# Shaping a nanobody against an HTH cro/C1-type protein

The target is an HTH cro/C1-type domain-containing protein from Eubacteriales.

Target sequence: MTDSRKLKAVIIEKGFTQDQIAELIGMSSATFSYKLNNKVEFKASEILIISKVLELTTQQTMDIFFAENVENKSTKLSAST

Starting nanobody, numbered sequentially along the chain: QVQLVQSGGGLVQAGGSLRLSCAASVRISSLLSMGWYRQAPGKQRELVADIWRDGDIIYADSGKGRFTISRDNAKNTVYLQMNRLKPEDTAVYYCHALRTSGGPILAWGQGTQVTVSS

Backbone model:
């Protein structure tokens, strides 16, 4: 599972746009948005490139792309648990 | 601003070899990465190979074992040696560079056609 909030924050912090990241990995912006929002998982090759582009530590990569539970983001406003 | 000038490419028979070159207008040791993407008609642009400032190299599966990326810092040039070419390697090949000093800048070369005939 991808921690969408952390990934978006790092992209902004490093001065990238989501479109630039999508371009680097050969992906349409729509597809990148789909993966960013956990509709489809990122491939390992994509995670590697994103991690190198954003200069992520191993811990940051694990926290962002191998998050155990990120459901609180999409269900928070619906009050479902 | 990073300018990238590509050379090489062309028509080659299956099993043949080509070497692509990409010269940068800046010192390539200052870039985070340089590499090659390709786009066949009707397909998305895909990574072929990247070489990173720290020396790491990434190859896409499509060219694994056949393609070799290298750089020559003195000439500000990155090379892609393509061996045992197949018709499915036919595409426009684009050099790219990523610079992060002073904010991220992505640069693309003009593209060069590689055509592999059977």
């Amino acid at each position: 599972m991808t921690d969408s909030r952390k990934l978006k924050a790092v992209i902004i912090e490093k001065g990238f746009t989501q479109d630039q990241i999508a371009e680097l990995i050969g992906m349409s912006s729509a597809t990148f948005s789909y993966k960013l929002n956990n509709k489809v998982e990122f491939k390992a090759s994509e995670i590697l490139i994103i991690s190198k582009v954003l200069e992520l530590t191993t811990q940051q990569t694990m926290d962002i792309f191998f998050a155990e539970n990120v459901e609180n983001k999409s269900t928070k406003l619906s009050a479902s648990t | 601003q990073v300018q990238l000038v590509q050379s090489g490419g062309g028509l080659v028979q299956a099993g043949g070899s080509l070497r692509l070159s990409c010269a940068a207008s800046v010192r390539i040791s200052s870039l985070l990465s340089m590499g090659w993407y390709r786009q066949a008609p009707g397909k998305q642009r895909e990574l072929v190979a990247d070489i990173w400032r720290d020396g790491d190299i990434i190859y896409a599966d499509s060219g694994k074992g056949r393609f070799t990326i290298s750089r020559d810092n003195a000439k500000n040039t990155v090379y892609l040696q393509m061996n045992r070419l197949k018709p499915e390697d036919t595409a426009v090949y684009y050099c790219h560079a990523l610079r992060t000093s002073g904010g991220p800048i992505l640069a693309w070369g003009q593209g060069t056609q590689v055509t592999v005939s059977s």

Every structure and binding outcome here comes from a computer prediction, not a measurement.

## CDR2 and CDR3

The first step swaps W to F at position 52 in CDR2, along with S to Y at position 101 and L to N at position 106 in CDR3. Basically, the trio pushes predicted binding upward, and it becomes the template.

The starting nanobody has no reliable placement on the target, but this one settles. F52 rests against the target's helical K52 and V53. N106 lies along target E23 and L24, hydrogen bonding to E23 and the backbone of Q20. Y101 makes no lasting contact. The contacts point to positions 52 and 106, though neither is isolated.

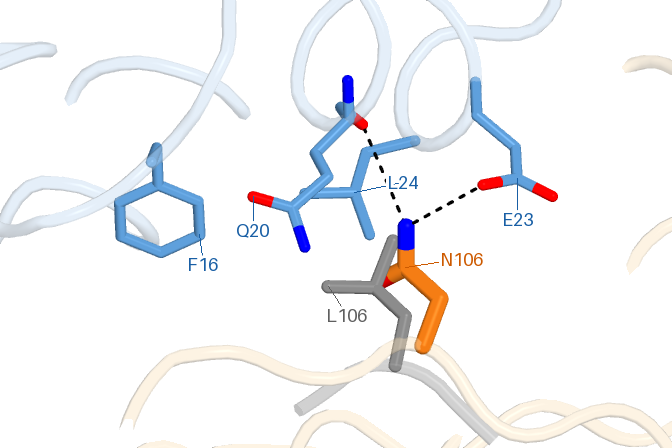
L to N at position 106 near target Q20, E23 and L24, with the old side chain in gray, the new one in orange and target residues in blue. Only one of the repeated predictions is pictured each time, with dashes for its possible hydrogen bonds; the discussion ignores those that don't recur across predictions.

Next come three CDR3 swaps: T to V at position 100, P to Y at position 104 and N to H at position 106. Evaluated together, they badly hurt predicted binding, so the template stays. The model can no longer place the binder with confidence. T100 only grazes target F16, but P104 sits on the target's G15 and F16 loop, with its backbone hydrogen bonded to Q20. Losing that rigid proline, or N106's bonds, may unsettle CDR3.

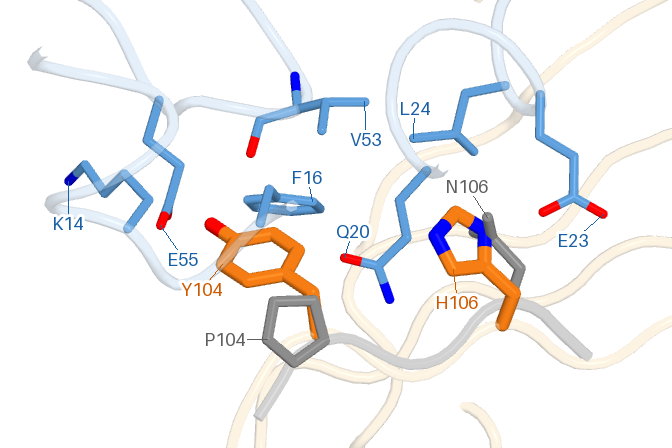
P to Y at position 104 and N to H at position 106, overlaid on the earlier pose near target F16, Q20 and E23.

With D to L at position 50 in CDR2, engagement with the target is predicted to intensify, and the swap joins the template. The aspartate has no stable partner, whereas leucine packs against target I49. Trading a charge for a hydrocarbon beside a hydrophobic residue probably explains the gain, which comes even as binder H96 loses touch with target L24.

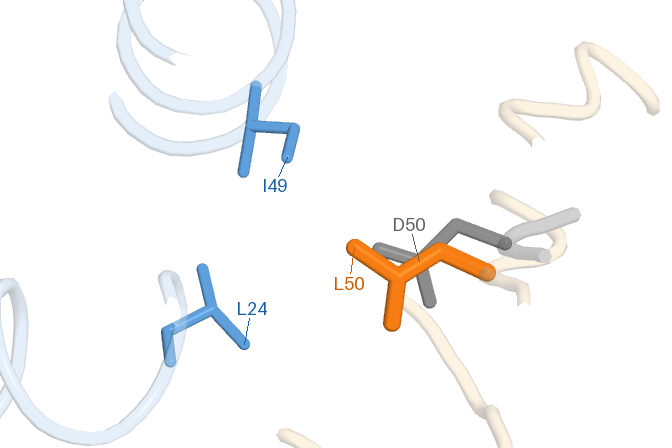
D to L at position 50, with target L24 and I49.

The next step swaps R to G at position 53, I to T at position 58 and N to K at position 106. Together they push predicted binding sharply downward and are dropped. G53 gives up a faint contact with target E55. In CDR2, I58 spans target L48 and I49, while the smaller, polar threonine reaches only I49. K106 forms a salt bridge with target E23, but both N106 and P104 lose their hydrogen bonds to target Q20. One new charge pair apparently cannot cover those losses.

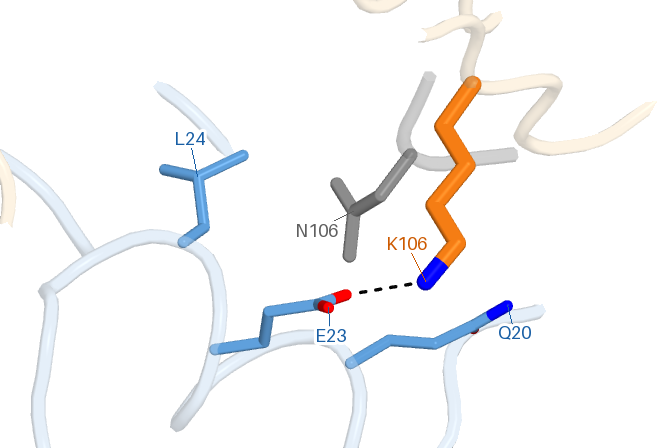
N to K at position 106, with target Q20, E23 and L24.

## Around the target's L48 to V53 helix

Tested alone, F to V at position 52 greatly hurts predicted binding, and the template keeps its phenylalanine. The ring covers target K52 and V53, and without it no dependable pose emerges. Valine is hydrophobic too, so the likely problem is its short reach.

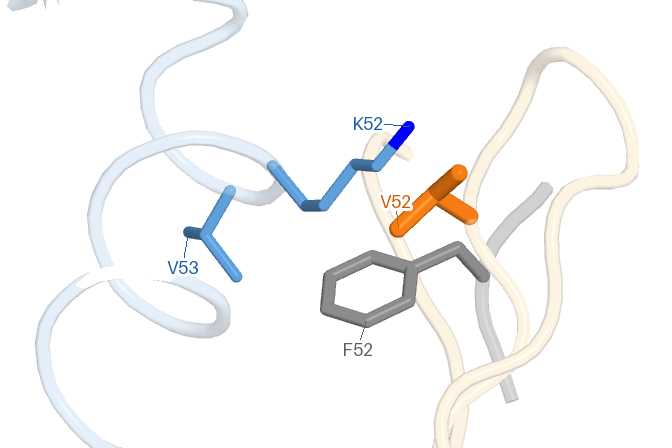
F to V at position 52, with target K52 and V53.

With I to V at position 58, L to I at position 98 and N to S at position 106, modelled engagement fades, and the template stands. Each new residue touches less. V58 loses target L48. In CDR3, L98 bridges target F16, L24 and V53, but isoleucine, which branches closer to the backbone, retains only L24. S106 merely brushes target E23. Three other binder residues, L47, P104 and W108, also lose contacts, suggesting a generally looser fit.

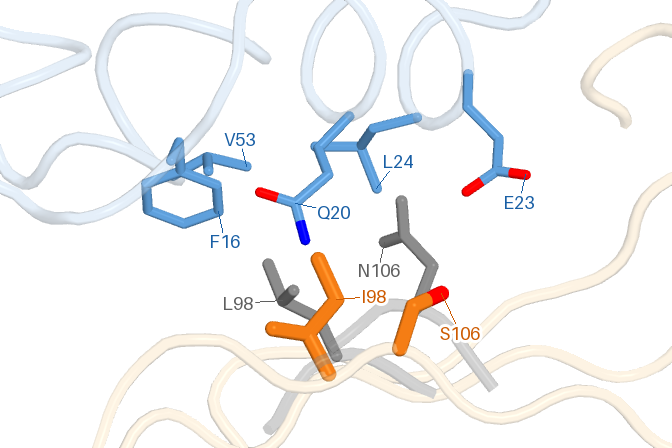
L to I at position 98 and N to S at position 106, with target F16, E23, L24 and V53.

Swapping F to W at position 52, R to Y at position 53 and P to V at position 104 sends predicted binding steeply downward, so none is kept. The pose becomes uncertain. Tryptophan, also present in the poorly placed starting design, may be too bulky against target K52 and V53. However, the proline on target G15 and F16 goes too, as does the arginine near target E55.

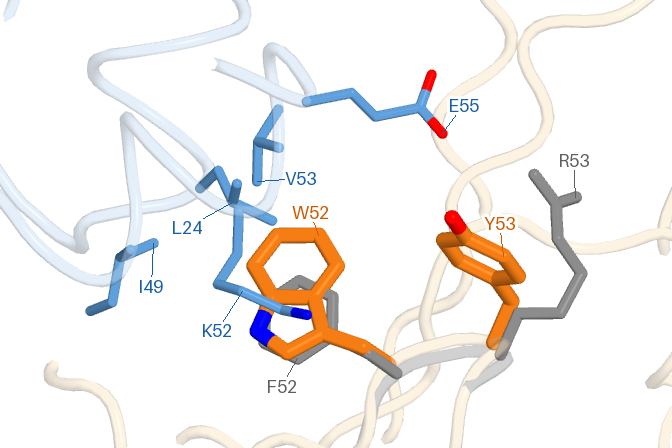
F to W at position 52 and R to Y at position 53, overlaid on the earlier pose near target K52, V53 and E55.

The model then evaluates F to S at position 52 with L to M at position 98. The pair severely hurts predicted binding and is set aside. No convincing pose remains. Both original residues touch target V53, so a tiny polar serine and a more flexible methionine may weaken the same patch twice.

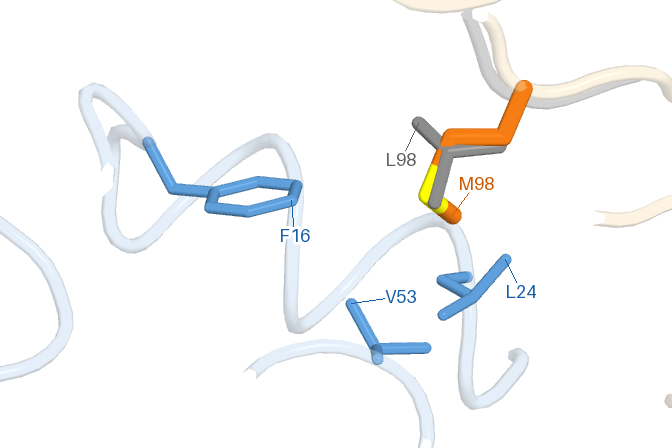
L to M at position 98, overlaid on the earlier pose near target F16, L24 and V53.

With F to Q at position 52, R to Y at position 53 and D to E at position 54, predicted engagement fades dramatically, leaving the template unchanged. Again the binder finds no clear placement. Glutamine lacks the flat face that F52 offers the target, and glutamate, though still negative, may not reproduce D54's salt bridge to target K52.

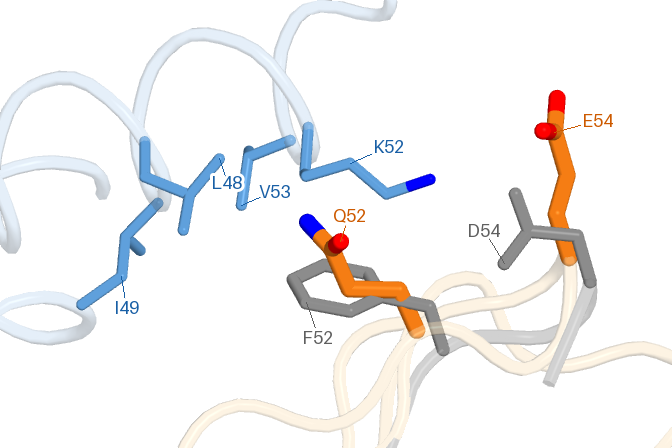
F to Q at position 52 and D to E at position 54, overlaid on the earlier pose near target I49, K52 and V53.

Now take L to F at position 32 in CDR1 and L to V at position 50. Basically, they push computed binding far downward and are discarded. F32 adds target K52 to leucine's contact with V53, and V50 still touches target I49. But binder F52 loses target V53, so the new ring may be competing with it for space.

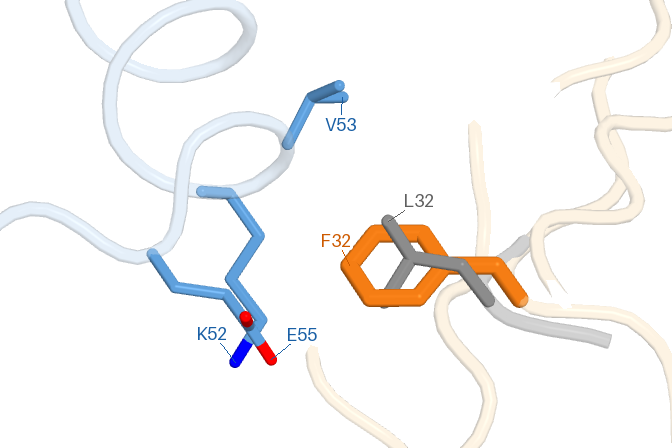
L to F at position 32, with target K52, V53 and E55.

The following step evaluates F to A at position 52, D to Q at position 56 and P to A at position 104. It hurts predicted binding heavily and is not kept. The model finds no trustworthy pose, plausibly because three supports change at once: the ring on target K52 and V53, CDR2 residue D56's salt bridge to that lysine, and the proline on target G15 and F16.

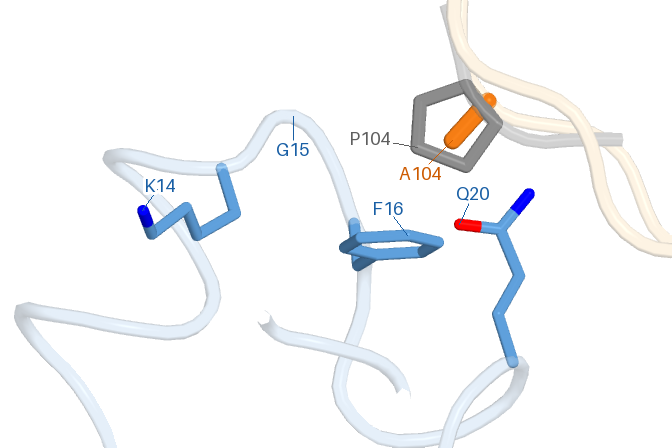
P to A at position 104, with target G15, F16 and Q20.

With L to F at position 50, F to S at position 52 and I to R at position 105, engagement is expected to fade, and the template holds. This time a pose survives. S52 hardly reaches target K52, but F50 spreads from target I49 onto K52 and V53, perhaps partly replacing the missing ring. In CDR3, where isoleucine only skims target Q20, R105 packs against target F16 and Q20 and hydrogen bonds to the G15 backbone. That may also soften the loss.

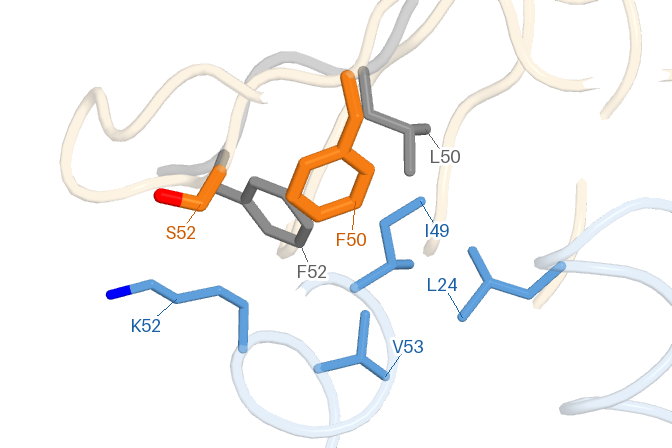
L to F at position 50 and F to S at position 52, with target I49, K52 and V53.

## The target's K14 to F16 stretch and its neighbors

Swapping I to L at position 58 and P to T at position 104 pushes predicted binding a long way down, so both are dropped. The binder's placement is again unclear. Leucine may fit target L48 and I49 differently, while threonine lacks the ring that proline lays on target G15 and F16. Every replacement of P104 so far has lost the pose, though always alongside other swaps.

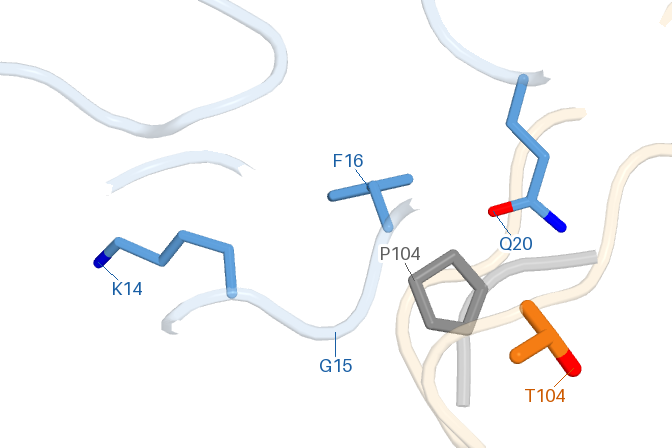
P to T at position 104, with target G15, F16 and Q20.

The model next evaluates L to Q at position 32 and T to R at position 100. They help predicted binding and enter the template. Where leucine only packs on target V53, Q32 touches target F16 and hydrogen bonds to E55 and the V53 backbone. Where threonine barely reaches F16, R100 lies across target K14 and F16 and bonds to the K14 backbone.

Both long side chains seem suited to these helix-loop junctions, offering carbon for packing and polar tips for bonding. Nearby contacts rearrange too: binder L50 gains target L24 and H96 bonds to target E23, while L98 trades target V53 for Q20.

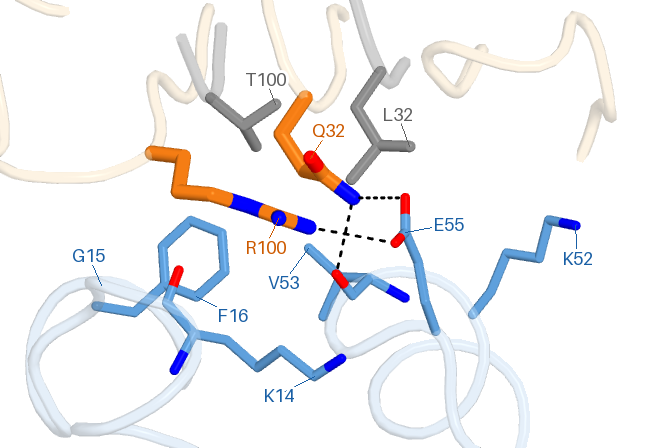
L to Q at position 32 and T to R at position 100, with target K14, F16, V53 and E55.

With Q to F at position 32 and Y to G at position 101, modelled engagement fades sharply, and neither swap stays. F32 packs against target V53 and E55 but cannot make glutamine's hydrogen bonds. Y101 by now rests on target K14 and G15, with a backbone-to-backbone bond to G15, and glycine holds none of this. R100 also loses its bond to target K14, so both sites may contribute.

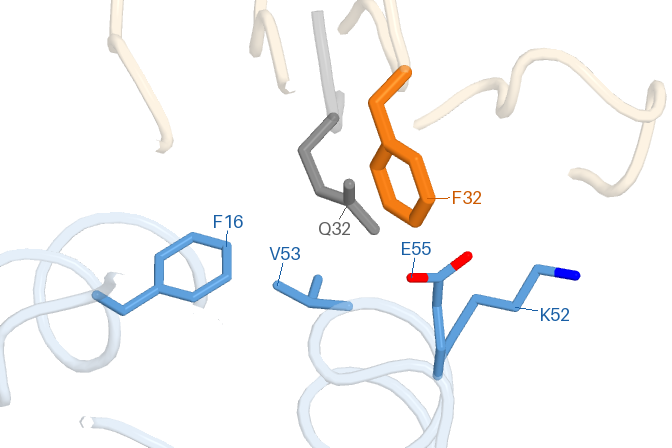
Q to F at position 32, with target F16, V53 and E55.

Swapping F to Y at position 52 and Y to N at position 101 drives predicted binding strongly downward, and the template is retained. Y52 preserves the contacts with target K52 and V53. N101 keeps the backbone bond to target G15 but no longer packs on K14 or G15. That lost packing is the visible suspect, though Y52's extra hydroxyl could also carry a cost.

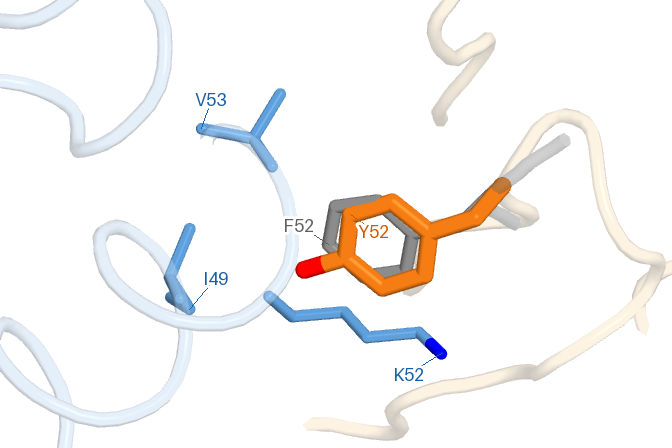
F to Y at position 52, with target I49, K52 and V53.

## Beside target Q20 and K52

Evaluated together, D to S at position 54 and G to S at position 102 help predicted binding and form the new template. S54 gives up the salt bridge to target K52 and has no regular partner, so that bridge appears dispensable here. In CDR3, S102 turns glycine's glancing contact with target Q20 into a hydrogen bond. Binder F52 also reaches target I49 and Q32 packs on target V53, changes that may share in the gain.

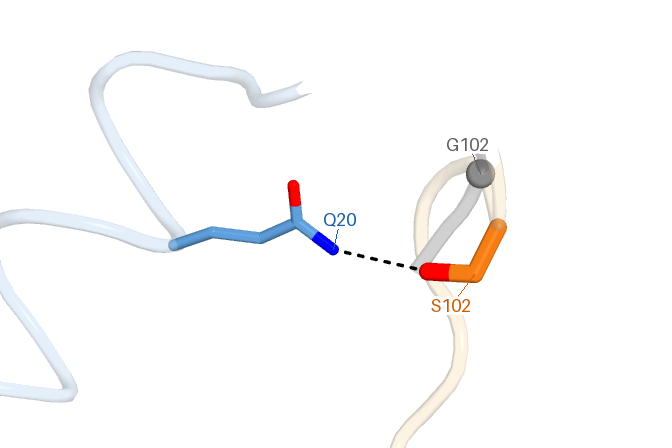
G to S at position 102, with target Q20.

With F to N at position 52 alone, predicted engagement fades greatly, and the swap is rejected. Asparagine hydrogen bonds to the backbone of target K52 but abandons the ring's packing on I49, K52 and V53. Binder L50 shifts from target L24 and I49 to V53. A polar bond seems a poor exchange for covering this largely hydrophobic surface.

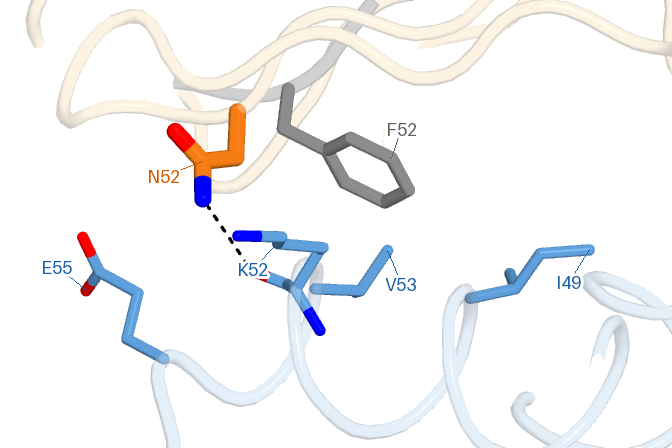
F to N at position 52, with target I49, K52, V53 and E55.

## What the target wants

The best design carries Q32, L50, F52, S54, R100, Y101, S102 and N106. It has a confidently modelled interface and is predicted to bind far better than the start.

Its sequence: QVQLVQSGGGLVQAGGSLRLSCAASVRISSLQSMGWYRQAPGKQRELVALIFRSGDIIYADSGKGRFTISRDNAKNTVYLQMNRLKPEDTAVYYCHALRRYSGPINAWGQGTQVTVSS

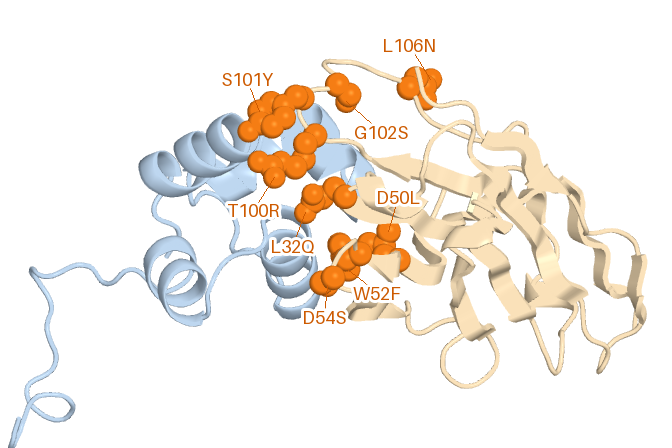
The whole final complex, with the target in pale blue, the binder in pale orange and side chains that differ from the start as orange spheres.

The predictions favor hydrophobic cover for target L24, L48, I49 and V53, supplied by binder L50, F52 and I58, with L98 on target F16. Single swaps give the firmest evidence: leucine beats aspartate at position 50, and phenylalanine far outperforms valine or asparagine at position 52.

Around that core, they favor side chains that hydrogen bond, often while packing. Binder Q32 meets target V53 and E55, R100 and Y101 cover the target's E13 to F16 stretch, and S102 bonds to target Q20. Binder Y37 bonds to the target's L24 backbone, and H96 and W108 to target E23. Binder R53 and D56 pair with the opposite charges of target E55 and K52.

The predictions argue against replacing F52 and, less directly because the swaps come in groups, against phenylalanine at position 32, shrinking I58 or Y101, or altering L98. P104 and N106 also look worth keeping. Neither is among the final design's main contacts, but every variant that replaces them is predicted to bind less well.